The target is a C_GCAxxG_C_C family protein from Eubacteriales, or possibly one domain of it.

Target sequence: MKSIEERVAEIKDKHTRGYNCAQIVLCSYAEELGIDEETLFRISEGFGAGMGGMMQTCGAVTAMFMALGLANSSGDLQACDTKPQTMKKVRELAAEFEKKNGSIVCRELKGIDTGKVLRSCDGCIEDSIRILGEYLLDD

The site combines helices and loops, and the binder is a nanobody with this starting sequence: QVQLVESGGGLVQPRGSLRLSCAASGFTPSIQAMSWYRQAPGKEREMVSTIITMVGDTNYSDSVKGRFTISRDNAKNTVYLHMNSLKPEDTAVYYCNAVTWDGYPWGQGTQVTVSS

Predicted structure:
Amino acid sequence: MKSIEERVAEIKDKHTRGYNCAQIVLCSYAEELGIDEETLFRISEGFGAGMGGMMQTCGAVTAMFMALGLANSSGDLQACDTKPQTMKKVRELAAEFEKKNGSIVCRELKGIDTGKVLRSCDGCIEDSIRILGEYLLDD
Amino acid sequence: QVQLVESGGGLVQPRGSLRLSCAASGFTPSIQAMSWYRQAPGKEREMVSTIITMVGDTNYSDSVKGRFTISRDNAKNTVYLHMNSLKPEDTAVYYCNAVTWDGYPWGQGTQVTVSS
């Protein structure tokens, strides 16, 4: 099992190889989520650059939300009974990211309208890996 | 690495027009947004206009709305700033900027001077 620091150390290499922000965050926790990395890579692919390049919600942040669904949901297709708890955790982790960085929106984080970068792309990935890791690896 | 080269600056009379160009080269598929900024002597650099590459959404500072238009050539990695109804207050060095996954490259700047 990799430490958070070991996962963070892989960010630049994965980004250079062509992973997007969402893929890096989600795939970093494949073992903990119990899903093969290829499946996580594929399902997160559309979330790069703030979802399909729209620069909306940061891909690293939405990867945290996907991971929370996998970790927290019962998967009970009849009862549908864990939605409020999952969505509460989404709000909590989103708030933690926003408290640190001032936004969860890609265009705001990258400062395209202000000239002031709030957080670099790799920084957003690092913060998301750390925030998600505290939830998933908390003992 | 993305490189940006601006052109089209010059001296123009009030109410005149200019078109600035910013040509991008290098690994341009990584470009997520392109922007124009300007800096007048003794002032801070300010946003003029931006365009999100994949969707074409644009934004403008209040000072240029209705007078300036940003556009992108789909066949080229080039962004334009069409400046109309120019005022002496528009005098500045205009810089092109790109947002990529690994950086925020800047062009060298092109001088626009609107004579009074």

Numbering runs sequentially along each chain, without an antibody scheme. The target's helices supply residues such as His15, Arg107 and Lys110, while its loops supply Met55, Ile112 and Asp113. All structures and outcomes here are computed predictions, and none comes from an experiment. Each variant is compared with the baseline, the best design so far.

Problem: What happens when binder Gln32 in CDR1 changes to Glu, and Tyr104 in CDR3 to His?

Solution: The variant scores above the start and becomes the baseline. Gln32 rests against target Ala49, whereas Glu32 meets target Met55 and forms a salt bridge with Lys110. His104 keeps the tyrosine's contacts with target Lys110 and Val117, and binder Trp101 gains Cys121 and Asp122. The charge pair plausibly helps, but neither mutation is tested alone.

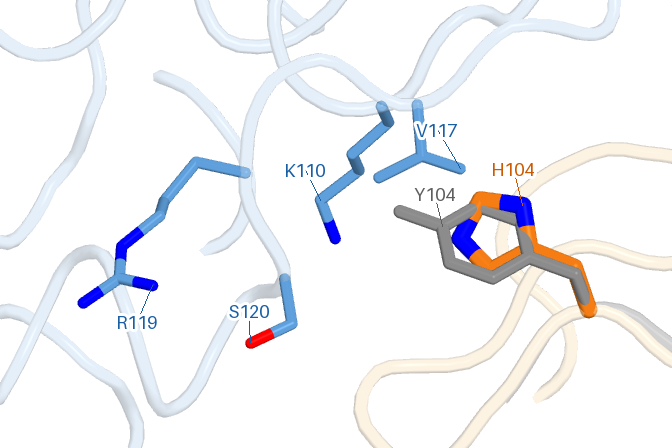
Tyr104 to His, with the old side chain gray, the new one orange, and target residues including Lys110 and Val117 blue. The close-ups each come from a single predicted structure, whose polar contacts are dashed; the text goes by what most predictions agree on, which may be fewer bonds.

Problem: How does CDR3 respond to Trp101 to Lys with His104 to Asp?

Solution: The pair is predicted to impair binding severely. Tryptophan covers target His15, Thr16, Cys121 and Asp122, while lysine only grazes His15. Asp104 hardly reaches target Lys110 and Val117. Losing the surfaces of both rings probably outweighs anything the new charges offer.

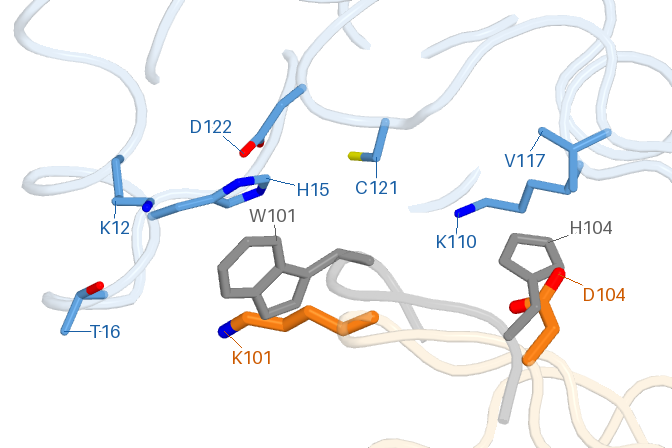
Trp101 to Lys and His104 to Asp, with target His15, Lys110, Val117 and Asp122.

Problem: What about Trp101 to Tyr with His104 to Tyr?

Solution: This variant scores below the baseline. Tyr104 preserves the packing on target Lys110 and Val117, but Tyr101 holds only His15. A single ring may be too small to span the helical patch that tryptophan covers.

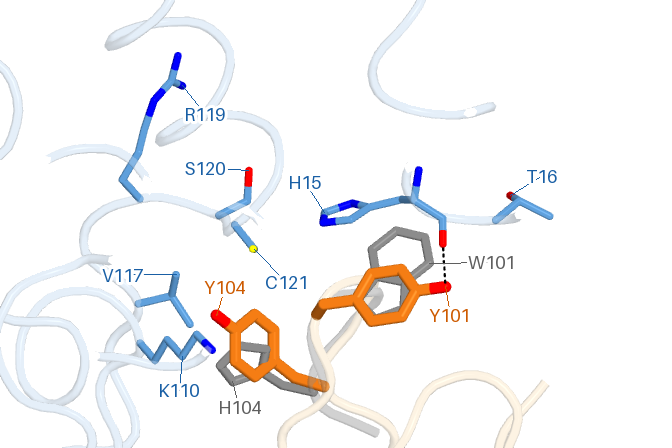
Trp101 to Tyr and His104 to Tyr, with target His15, Thr16, Lys110 and Val117.

Problem: How does Trp101 to Tyr fare alongside Ile52 to Val in CDR2?

Solution: The combination is expected to reduce affinity and is dropped. Val52 still touches target Met55, while Tyr101 retains His15 and Cys121 but gives up Thr16 and Asp122. Although binder His104 gains a hydrogen bond to the backbone of target Lys110, the smaller ring at 101 again looks costly.

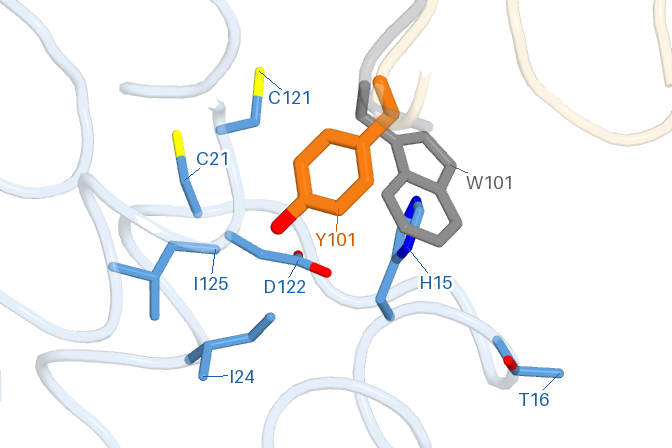
Trp101 to Tyr, near target His15, Thr16, Cys121 and Asp122.

Problem: What follows from Val99 to Thr and His104 to Gln, both in CDR3?

Solution: Predicted binding is about unchanged, and the baseline stays. Threonine, similar in shape to valine, keeps target Lys110 and adds Ile112. Gln104 retains target Val117 and trades packing on Lys110 for a hydrogen bond to its backbone. These exchanges may roughly balance.

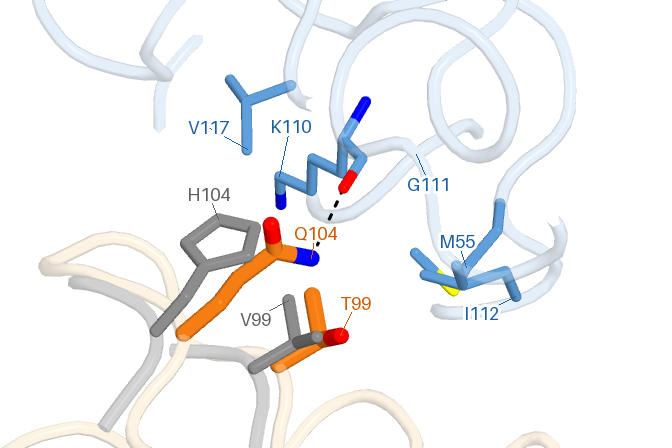
Val99 to Thr and His104 to Gln, beside target Lys110, Ile112 and Val117.

Problem: What does Pro29 to Phe do in CDR1?

Solution: It is expected to enhance affinity and is carried forward. Proline has no lasting contact with the target, whereas phenylalanine lies against Thr16, which binder Trp101 releases. The larger, aromatic side chain seems to extend the binder's reach along this helix.

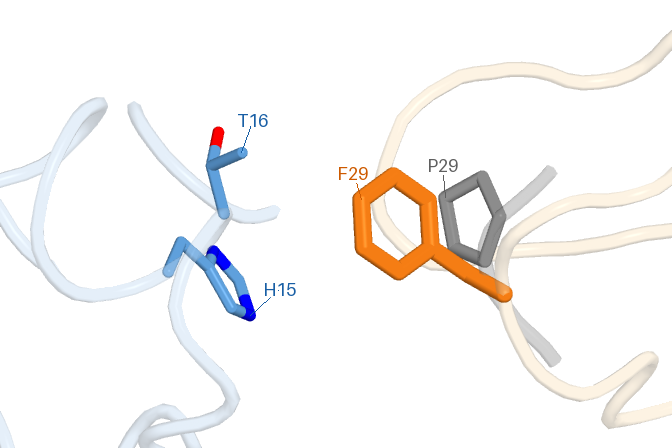
Pro29 to Phe, with target His15 and Thr16.

Problem: How do Met54 to Leu and Asp57 to Glu in the binder's CDR2 compare with the baseline?

Solution: The variant scores about level with it and is not kept. Binder Met54 sits against target Gly53, while leucine only brushes Gly52 and Gly53. Asp57 has no stable partner, and the longer glutamate scarcely reaches target Arg107, perhaps too loosely for the opposite charges to matter.

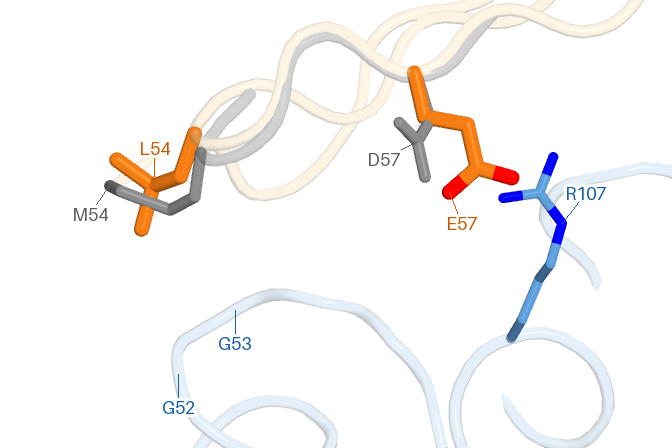
Binder Met54 to Leu and Asp57 to Glu, with target Gly52, Gly53 and Arg107.

Problem: What is the effect of Phe29 to Leu in CDR1?

Solution: A large reduction in affinity is expected, so Phe29 stays. Leucine loses target Thr16, and binder Tyr37 and Thr50 lose hydrogen bonds to the backbone of target Ile112. Hydrophobicity alone appears insufficient here, and the ring's reach may help seat the wider interface.

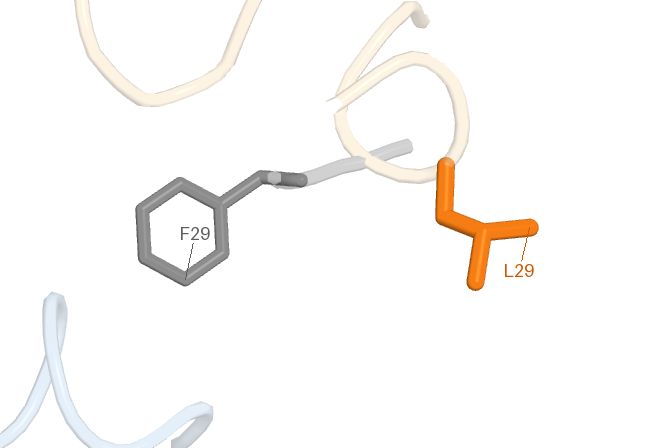
Phe29 to Leu, with the old binder overlaid on the new pose and no target residue near enough to draw.

Problem: Where do Thr50 to Ser in CDR2 and Gly103 to Thr in CDR3 leave the design?

Solution: It scores above the baseline, and both mutations are adopted. Thr50 packs against target Ile112 and bonds to its backbone. Ser50 instead hydrogen-bonds to target Asp113, while binder Ser35 takes up the Ile112 backbone. This reorganized polar network may explain the gain. Position 103 makes no persistent contact in either form, though threonine could affect the loop's shape.

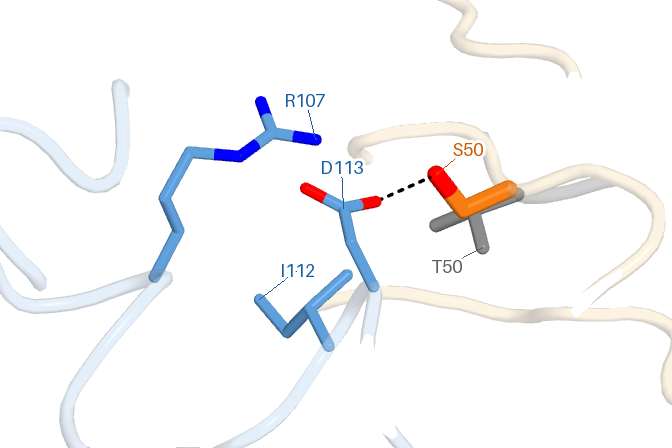
Thr50 to Ser, beside target Arg107, Ile112 and Asp113.

Problem: What comes of Ser50 to Ala with Ile52 to Met in CDR2?

Solution: Together they are predicted to impair binding. Alanine lacks the hydroxyl that bonds to target Asp113. Met52 keeps the isoleucine's contacts with target Met55 and Arg107 but loses Ile112. Either loss could contribute.

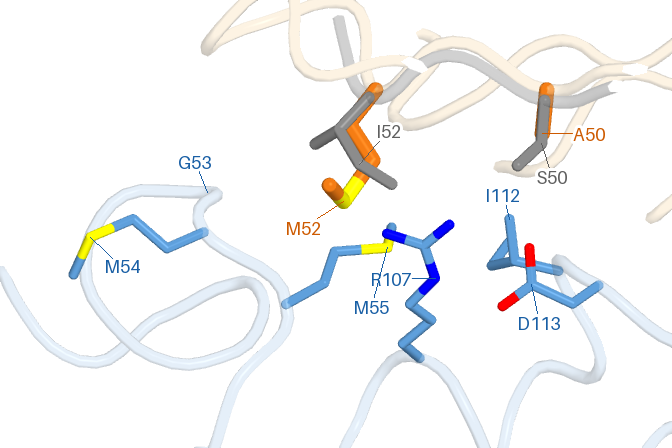
Ser50 to Ala and Ile52 to Met, with target Met55, Arg107, Ile112 and Asp113.

Problem: How does Val55 to Ala in CDR2 perform with Trp101 to Asp in CDR3?

Solution: The result scores below the baseline. Ala55 settles against target Met54, which valine only skims. Asp101 hydrogen-bonds to target His15 and forms a salt bridge with Lys110, but the Asp122 contact disappears, and binder Phe29 leaves Thr16. The new polar bonds apparently cannot replace broad aromatic packing.

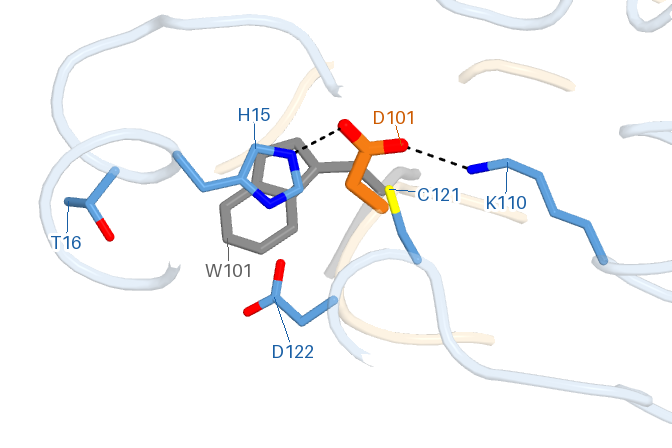
Trp101 to Asp, among target His15, Lys110, Cys121 and Asp122.

Problem: What if CDR2 takes Ser50 to Asn and Ile52 to Pro?

Solution: These mutations are expected to reduce affinity sharply. Asn50 keeps a hydrogen bond to target Asp113 and adds one to Arg107, but Pro52 abandons Met55 and Ile112 and only grazes Arg107. Binder Ser35 also loses its bond to target Ile112. Proline may distort the loop, and asparagine may crowd its neighbors.

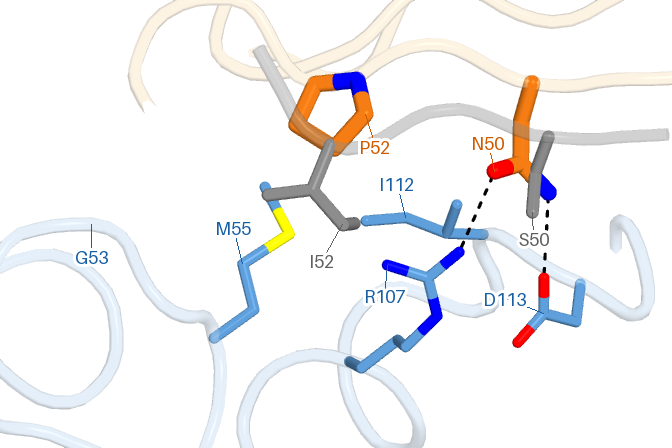
Ser50 to Asn and Ile52 to Pro, with target Met55, Arg107, Ile112 and Asp113.

Problem: What results from Ala33 to Leu in CDR1 plus Asn59 to Arg in CDR2?

Solution: The variant scores far below the baseline. Leu33, like alanine, touches target Ile112. Arg59 replaces a hydrogen bond to target Asp113 with a salt bridge, but brings its positive charge close to target Arg107. The binder shifts, and its Ser35 and Tyr37 lose backbone bonds to target Ile112 and Thr114, respectively. Added bulk and charge repulsion are both plausible causes.

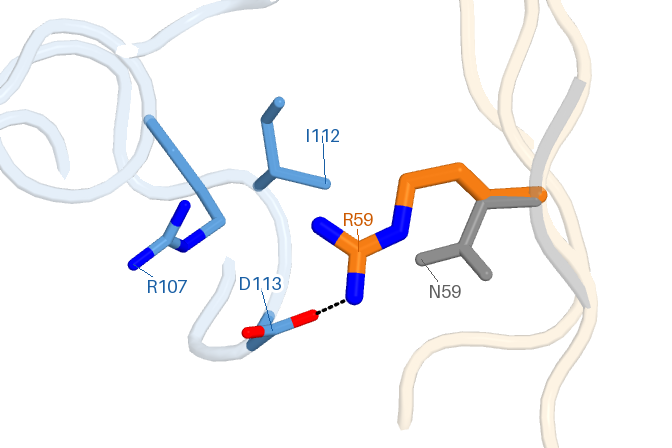
Asn59 to Arg near target Arg107, Ile112 and Asp113, with the old binder overlaid on the new pose.

Problem: What does Ser50 to Leu in CDR2 do on its own?

Solution: It is predicted to impair binding greatly. Leucine lies against target Ile112 and Asp113 but cannot make serine's hydrogen bond. Binder Ser35 and Tyr37 again lose their bonds to target Ile112 and Thr114, suggesting that a bulky nonpolar group disrupts the surrounding polar network.

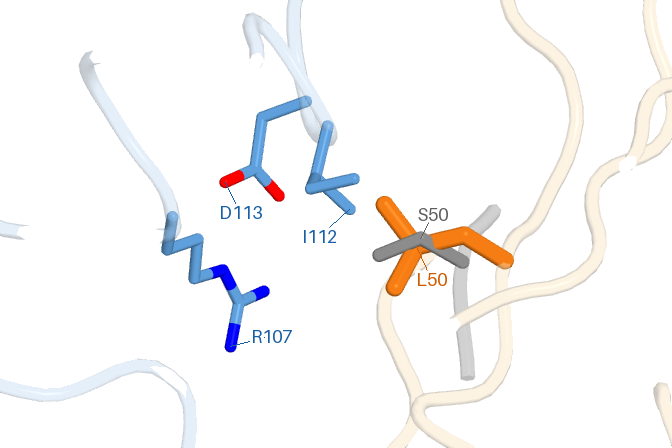
Ser50 to Leu, with target Arg107, Ile112 and Asp113.

Problem: How do Glu32 to Met in CDR1 and Trp101 to Tyr in CDR3 fare together?

Solution: They score far below the baseline. Met32 touches target Ala49, Met55 and Cys121 but forfeits the salt bridge to Lys110. Tyr101 keeps target His15 and bonds backbone to backbone with Cys121, yet loses Asp122, while binder Phe29 leaves Thr16. The missing charge probably compounds the cost of the smaller ring.

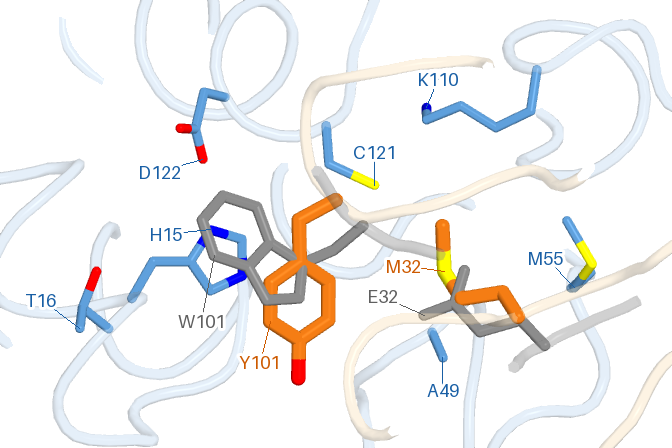
Glu32 to Met and Trp101 to Tyr, with target His15, Met55, Lys110 and Cys121.

The best design carries Pro29 to Phe, Gln32 to Glu, Thr50 to Ser, Gly103 to Thr and Tyr104 to His. It scores far above the start, and its interface is predicted with confidence.

Final sequence: QVQLVESGGGLVQPRGSLRLSCAASGFTFSIEAMSWYRQAPGKEREMVSSIITMVGDTNYSDSVKGRFTISRDNAKNTVYLHMNSLKPEDTAVYYCNAVTWDTHPWGQGTQVTVSS

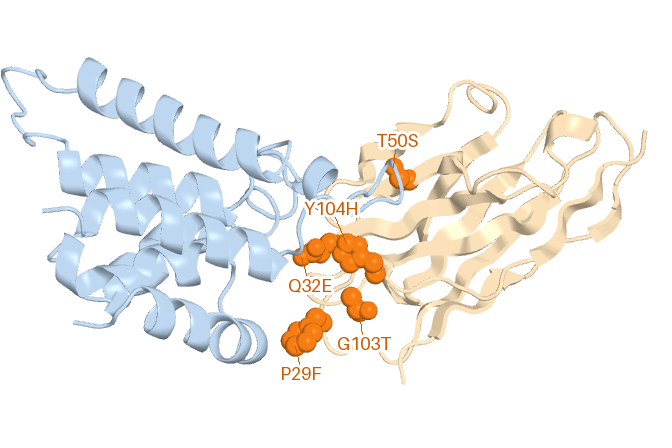
The final complex, with the target pale blue, the binder pale orange, and side chains that differ from the start as orange spheres.

Against this target, the predictions favor large aromatic side chains on the helical patch: binder Phe29 on target Thr16, and binder Trp101 across His15, Cys121 and Asp122. Every variant replacing Trp101 scores lower, although each also carries another mutation. Around target Lys110, they favor an acidic residue at binder position 32, supported by Val99 and His104, where there appears to be more freedom.

Along the target loop from Ile112 to Gly115, the favored binder offers hydrogen bonds: Ser35 and Tyr37 to the backbone, and Ser50 and Asn59 to Asp113. Binder Ala33, Met47, Ile52 and Met54 add nonpolar packing there and nearby. The predictions argue against leucine at 29 or 50 and, on the less direct evidence of paired mutations, against proline at 52, removing the charge at 32, or combining bulk at 33 with a positive charge beside target Arg107.